The target is mouse TLD domain-containing protein 2 (Tldc2).

Target sequence: MEDTLSGEEGEEEEEEEPAPAPAPQDPVEPQLTEASQVLGASEIKQLSLHLPPRVTGHPWSLVFCTSRDGFSLRRLYRQMEGHSGPVLLLLRDQDGQMFGAFSSSAIRLSKGFYGTGETFLFSFSPQLKVFKWTGHNSFFVKGDLDSLMMGSGSGQFGLWLDGDLYHGGSYPCATFNNEVLARREQFCIKELEAWVLS

Starting nanobody sequence: EVQLLESGGGEVQPGGSLRLSCAASGFTFSDYEIHWYRQAPGKQREWVSTIYSGGSTLYAESVKGRFTISRDNAKNTLYLQMSSLRAEDTAVYYCAVDEDDSSGKYTFYWGQGTLVTVKP

Computed backbone of the complex, before any changes:
Amino acid sequence: MEDTLSGEEGEEEEEEEPAPAPAPQDPVEPQLTEASQVLGASEIKQLSLHLPPRVTGHPWSLVFCTSRDGFSLRRLYRQMEGHSGPVLLLLRDQDGQMFGAFSSSAIRLSKGFYGTGETFLFSFSPQLKVFKWTGHNSFFVKGDLDSLMMGSGSGQFGLWLDGDLYHGGSYPCATFNNEVLARREQFCIKELEAWVLS
Amino acid sequence: EVQLLESGGGEVQPGGSLRLSCAASGFTFSDYEIHWYRQAPGKQREWVSTIYSGGSTLYAESVKGRFTISRDNAKNTLYLQMSSLRAEDTAVYYCAVDEDDSSGKYTFYWGQGTLVTVKP
Repeated sequence: MEDTLSGEEGEEEEEEEPAPAPAPQDPVEPQLTEASQVLGASEIKQLSLHLPPRVTGHPWSLVFCTSRDGFSLRRLYRQMEGHSGPVLLLLRDQDGQMFGAFSSSAIRLSKGFYGTGETFLFSFSPQLKVFKWTGHNSFFVKGDLDSLMMGSGSGQFGLWLDGDLYHGGSYPCATFNNEVLARREQFCIKELEAWVLS
Repeated sequence: EVQLLESGGGEVQPGGSLRLSCAASGFTFSDYEIHWYRQAPGKQREWVSTIYSGGSTLYAESVKGRFTISRDNAKNTLYLQMSSLRAEDTAVYYCAVDEDDSSGKYTFYWGQGTLVTVKP
């Protein structure tokens, strides 16, 4: 920029609105009990802005990760026992894509879908996209012995994870009207983390 | 009662090989995924490998290409063939299973562990 030589003064006219009396405090950044292997600090900050107010100020506690605990959905369910949620699932696939879900409650075995409309899916491609509840159905989370599903409709799941926590899939679904979360509908997981925000 | 008994640990030079075994009892071995974990002194336990009931396998990146997990369902035995061993592989190795009761509740069982030492 130049350009300018000086003196312009002019820019201002405005409509300079007087500031409101007290400026709000900067938002509190989330505190993680340990470093994430999936998301860096920038991604964590971006995602935290979309979390429901009830989790603001609570630290994120890592209760499961595949590199420590193993590629096993059964291990994830076991590590979730004793926690009520809410939960962030953070995934990085073998293509380096980052995506996941926020669940209003803990991940558990269930006979049907459970959860609330606070549940959402998200992806970084490379911009964060958040896919919130559409209101078309209430198919938020379902935990089977050998699969975990989040979001449904028309026979497809927004996020589907196999019992090995290595194979997974993502399709657009009526619950979230999401895009495919990974680069392709089928993906292989490099790292999965489960964080409890309570 | 579920029991898991590891064996085959010992001292080995860098680049050497060992085969670990885990004798299992008290559950229907062929129905379960079975895992190897390890814990080095002063470090957290880490996952090493899993063999699933259908026979597929997964490995931690740090051991991929050097370790091979296998099972013999007739003998209720899990194996870990370790080759190209390095100093950072020194650890106590454990086998483990999540066994469910008839109500669908899982209990996580570990063996006592077997020590592998890779000498400098």

Every structure and binding outcome described here is a computational prediction, not a measurement.

The first step is F108W, in the binder's CDR3 loop (residues are numbered sequentially along each chain). In this variant, recognition of the target is predicted to be poorer. The original Phe108 rests against Arg75, on a helix of the target, whereas with tryptophan the binder cannot be placed reliably. The larger ring may not fit, but an uncertain pose cannot establish that. The starting design remains the parent sequence, the best so far and the one on which the next edit is made.

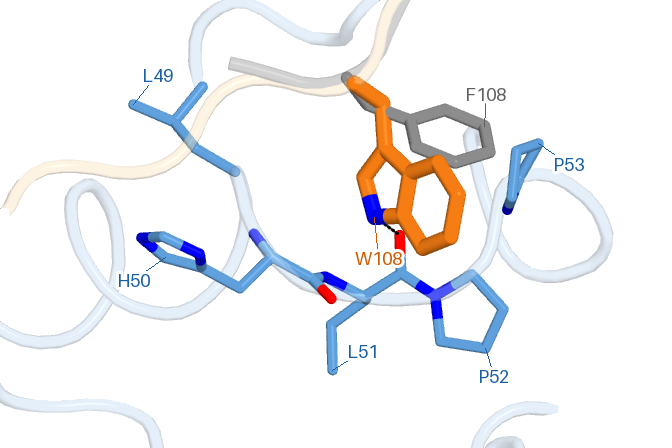
F108W with the old binder laid onto the new pose, showing the old side chain in gray, the new one in orange and target residues Leu49 to Pro53 in blue. The close-ups each come from a single predicted structure, whose polar contacts are dashed; the text counts only contacts that most of the models share.

The second step is F108D. In comparison to the parent sequence, the binder carrying it shows a large gain in predicted affinity for the target. Where phenylalanine only leaned on the target's Arg75, aspartate forms salt bridges with both Arg75 and Arg78. These arginines lie about a helical turn apart, so their positive charges share one face of the helix, and a carboxylate probably complements that patch better than a neutral ring does. F108D is carried forward.

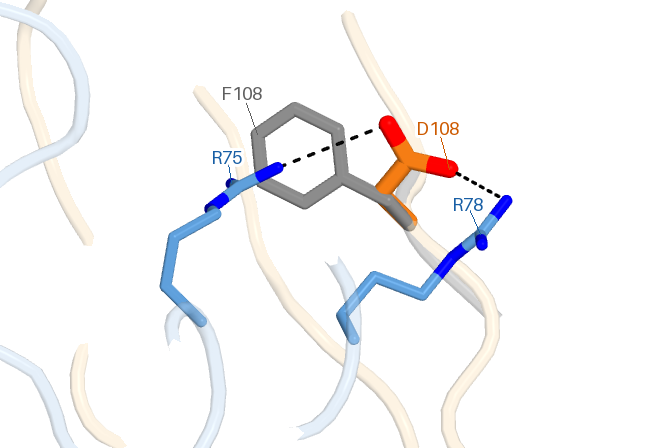
F108D, shown with the target's Arg75 and Arg78.

Next comes D98E, also in CDR3. Assuming the binder acquires this edit, the complex is expected to be much less stable. Asp98 forms a salt bridge with the target's Arg75, and glutamate keeps that bridge while also packing against the arginine. Other contacts shift: the binder's Trp47 loses a backbone hydrogen bond to target Ser67, while its Tyr52, Tyr106 and Trp110 pick up new interactions. These changes do not readily explain so large a loss, though the extra methylene group may force the surrounding interface to adjust. Asp98 stays.

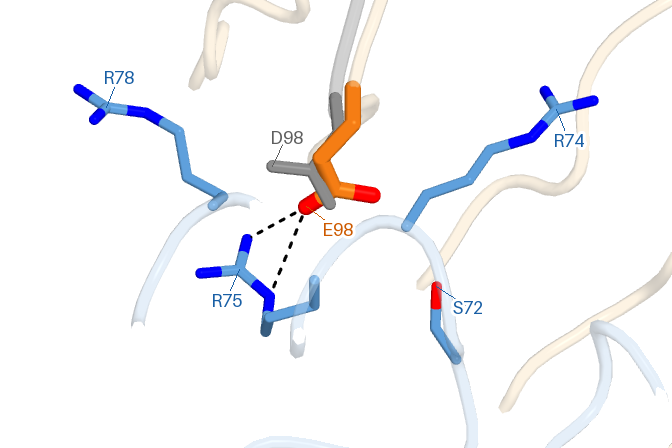
D98E among target residues Ser72, Arg74, Arg75 and Arg78.

The fourth step moves along CDR3 to D100W. Following this edit, the modelled complex shows essentially unchanged binding. Asp100 has no consistent contact with the target, while tryptophan reaches the target's Arg74, Tyr77, Leu109 and Leu145. At the same time, the binder's Tyr106 loses its contact with Leu145, so the new ring may partly be taking over a surface that was already covered. The edit is not kept.

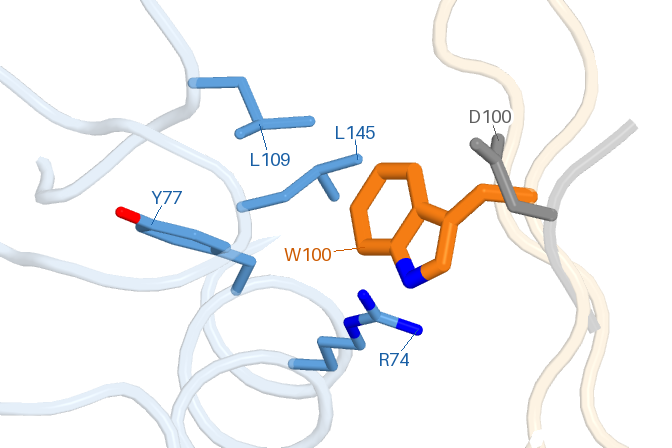
D100W beside the target's Arg74, Tyr77, Leu109 and Leu145.

Step five is D100Y. With it in place, the binder is predicted to roughly match the parent sequence. Unlike aspartate, tyrosine hydrogen-bonds to the target backbone at Arg74 and Arg78, and it lies against Arg74, Leu109 and Leu145. Among other shifts, however, the binder's Tyr106 stops packing against target Arg74 and Leu145 and meets Glu81 instead. As with tryptophan, gains and losses seem to cancel, a reminder that a residue's new contacts have to be weighed against what its neighbors give up. The parent sequence is unchanged.

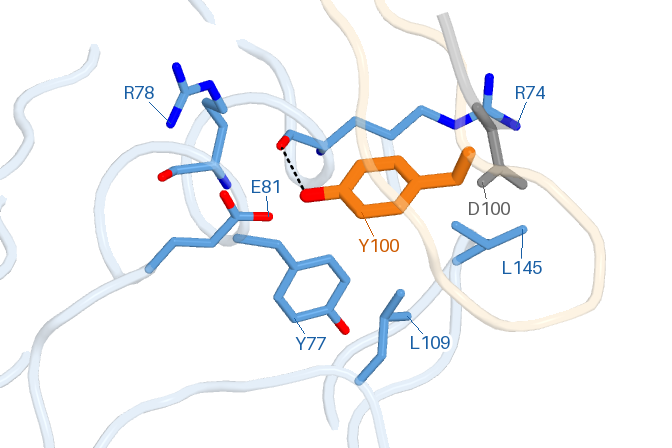
D100Y with target residues including Arg74, Arg78, Leu109 and Leu145.

The sixth step is D100M. Upon this edit, the complex is predicted to form more readily. Methionine replaces the unengaged aspartate with a nonpolar contact to Leu145, in a loop of the target. A flexible hydrophobic chain suits a leucine surface, and it may settle there with less crowding than either aromatic ring. D100M joins F108D in the parent sequence.

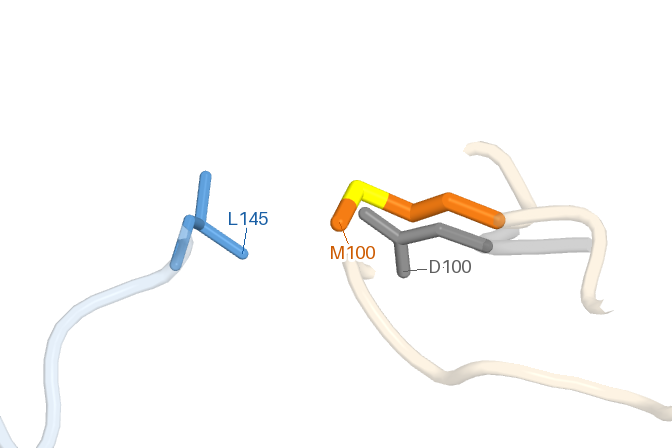
D100M next to the target's Leu145.

Step seven is Y106W, again in CDR3. In this variant, predicted recognition of the target is about the same as before. Tyr106 hydrogen-bonds to the target's Arg74 and packs against Arg74 and Arg78. Tryptophan gives up the hydrogen bond and lies against Arg74 and Leu145. Meanwhile the binder's Met100 loses its hold on Leu145, and its Asp108 loses the salt bridge to Arg75. The bigger ring appears to redistribute contacts for no net benefit, and the edit is left behind.

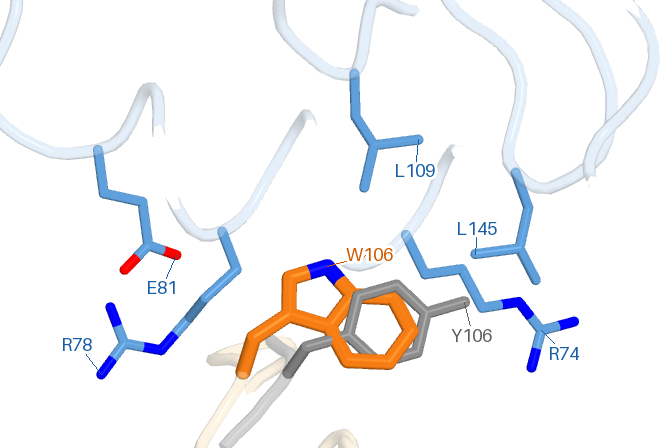
Y106W amid the target's Arg74, Arg78, Glu81, Leu109 and Leu145.

The eighth step is D108Y. Compared with the parent sequence, the binder carrying it shows a large loss of computed affinity. The salt bridges from Asp108 to the target's Arg75 and Arg78 give way to a hydrogen bond with Arg75 and packing against both arginines. Tyrosine thus reaches the same partners, but without a charge. Since phenylalanine and tryptophan also fare worse than aspartate here, the likeliest reading is that this position favors a small, negatively charged side chain. Asp108 is retained.

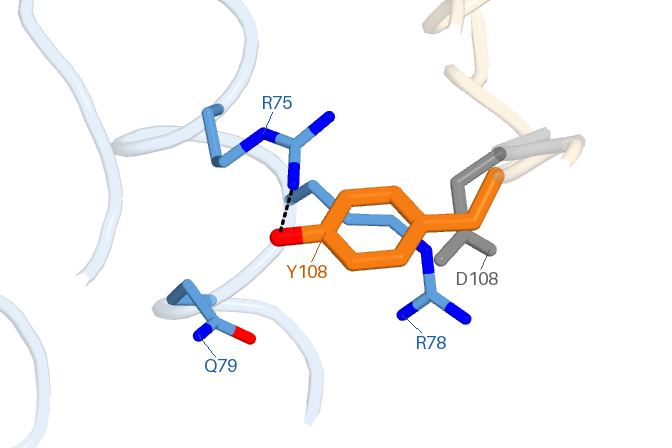
D108Y, shown with target residues Arg75, Arg78 and Gln79.

Step nine is M100V. If the binder takes on this edit, the complex is expected to be about as stable as before. Valine touches the target's Leu145 just as methionine does. Elsewhere, the binder's Tyr106 gains contacts with target Glu81 and Leu109, while some framework contacts drop away. The result fits the idea that position 100 benefits from a nonaromatic hydrophobic group, with no special need for methionine's length or sulfur. The parent sequence keeps Met100.

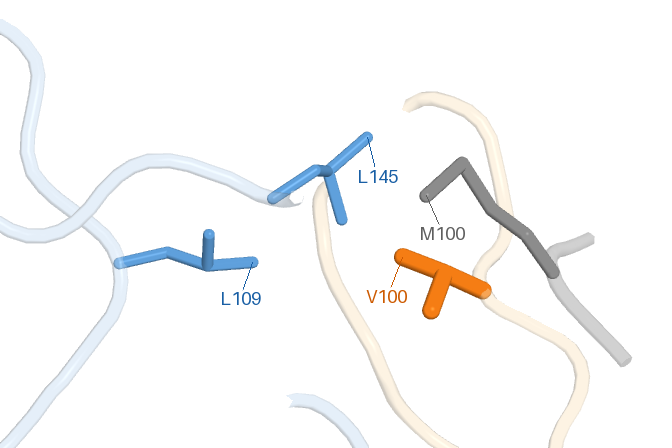
M100V near the target's Leu109 and Leu145.

The tenth step is A96V, at the base of CDR3. Following this edit, the complex shows severely impaired binding in the prediction. Alanine and valine both only graze the target's Arg75, so direct contact does not explain the result. Around them, the binder's Tyr106 loses its hydrogen bond to target Arg74, its Tyr37 loses contact with Arg75, and its Arg45 ends up near that same positively charged residue. One possibility is that the branched valine disturbs how the loop sits against the framework. Ala96 stays.

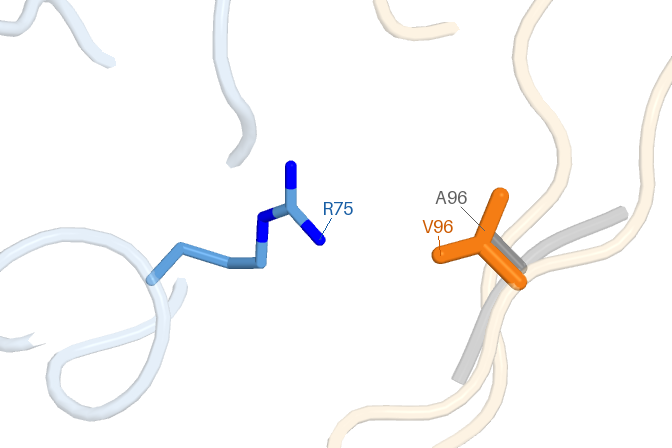
A96V and the target's Arg75.

Step eleven is Y106F. With this edit in place, the binder is predicted to outperform the parent sequence. Removing the hydroxyl costs the hydrogen bond to the target's Arg74, but the ring now nestles against Tyr77, Leu109 and Leu145 as well as Arg74 and Arg78. The backbone of Phe106 also hydrogen-bonds to target Arg78 and Glu81. The leucines, the tyrosine ring and the hydrocarbon stems of the arginines offer a largely nonpolar surface, which plausibly suits a plain phenyl ring better than the more polar tyrosine or the bulkier tryptophan. Y106F is carried forward.

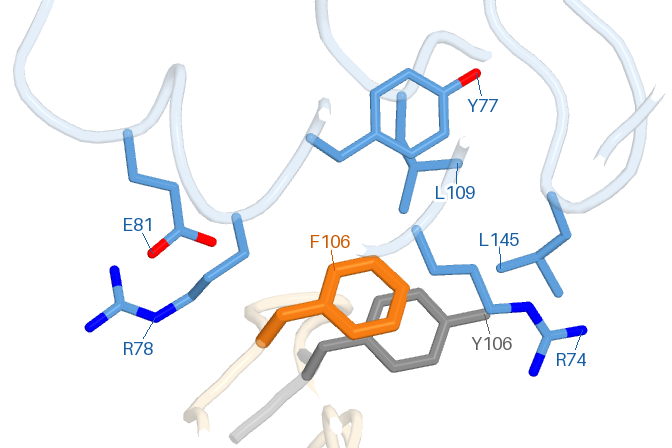
Y106F with the target's Arg74, Tyr77, Arg78, Glu81, Leu109 and Leu145.

The twelfth step turns to CDR1 with E33T. Upon this edit, the complex is expected to form far less readily. Glu33 hydrogen-bonds to Ser72 in a target loop, and with threonine there the prediction no longer settles on a trustworthy binding arrangement. Threonine can form hydrogen bonds, but it is shorter and uncharged. Either the reach or the charge of glutamate could matter, and this edit does not separate them. Glu33 is kept.

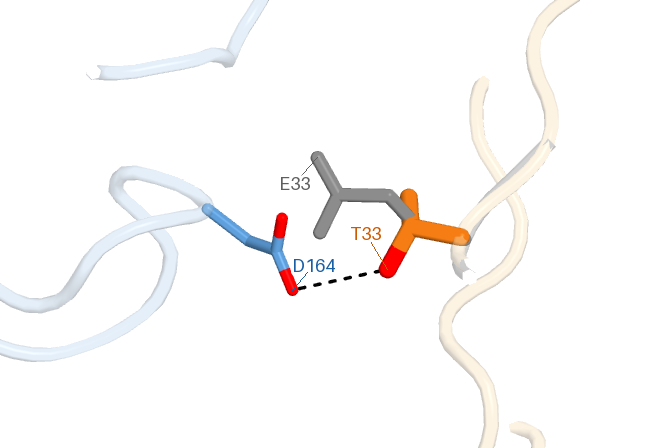
E33T with the old binder laid onto the new pose, shown with the target's Asp164.

Step thirteen is F106D. In this variant, modelled recognition of the target is much poorer. Aspartate forms salt bridges with the target's Arg74 and Arg78, but all the packing of the phenyl ring disappears. The binder's Asp108 also loses its bridge to Arg78, while its Asp98 gains one. Another acid may simply compete for arginines that already have partners, while leaving the nonpolar surface uncovered. The same substitution that helps at position 108 therefore hurts at 106, and Phe106 remains.

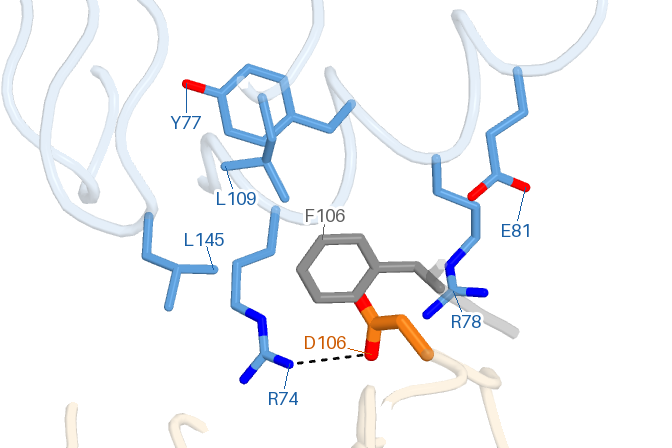
F106D among target residues including Arg74, Tyr77, Arg78, Leu109 and Leu145.

Step fourteen is D31Y, in CDR1. Relative to the parent sequence, the binder carrying it shows little change in predicted affinity. Aspartate and tyrosine alike make only glancing contact with the target's Arg74. In the framework, the binder's Gln44 gains a contact with target Arg68, and its Arg45 comes near the like charge of Arg75. Position 31 is probably too peripheral for this swap to matter, and the edit is not adopted.

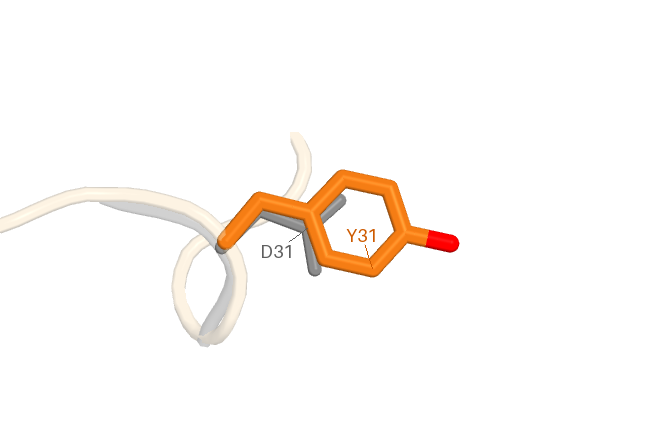
D31Y, with no target residue close enough to be drawn.

The best design overall combines D100M, Y106F and F108D, and it is predicted to bind far better than the starting nanobody, with a confidently modelled interface.

Final sequence: EVQLLESGGGEVQPGGSLRLSCAASGFTFSDYEIHWYRQAPGKQREWVSTIYSGGSTLYAESVKGRFTISRDNAKNTLYLQMSSLRAEDTAVYYCAVDEMDSSGKFTDYWGQGTLVTVKP

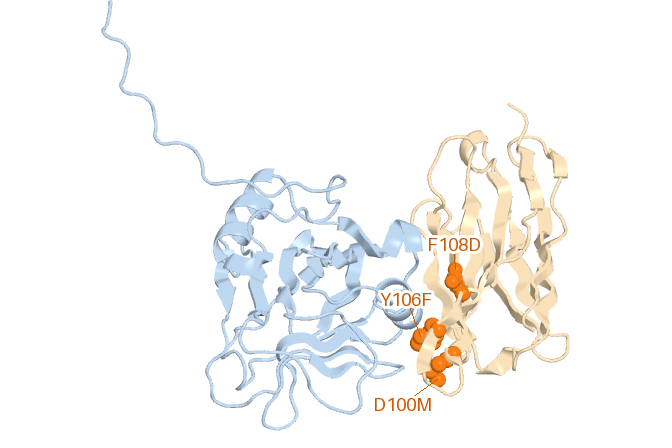
The whole final complex, with the target in pale blue, the binder in pale orange and the side chains from D100M, Y106F and F108D as orange spheres.

Taken together, the predictions favor a binder that meets the target's arginine-rich helix with both charge and nonpolar packing, each in its own place. Short acidic side chains at binder positions 98 and 108 pair with target Arg75, and Asp108 reaches Arg78 too. Position 106 does best with phenylalanine, covering the surface formed by the target's Arg74, Tyr77, Arg78, Leu109 and Leu145. Position 100 favors a nonaromatic hydrophobic residue such as methionine or valine.

Outside CDR3, the predictions favor keeping Glu33 opposite the target's Ser72. The binder's Tyr37, Trp47, Tyr52 and Leu58 hold the target stretch from Ser67 to Phe71, along with Asp164 and Tyr166, through packing and hydrogen bonds to the backbone, although no edit tests them.

The changes to avoid are aromatic rings at 108, aspartate at 106, threonine at 33, and even the modest enlargements of Asp98 to glutamate or Ala96 to valine. Large rings at 31 or 100 bring no predicted benefit, even where they touch more of the target.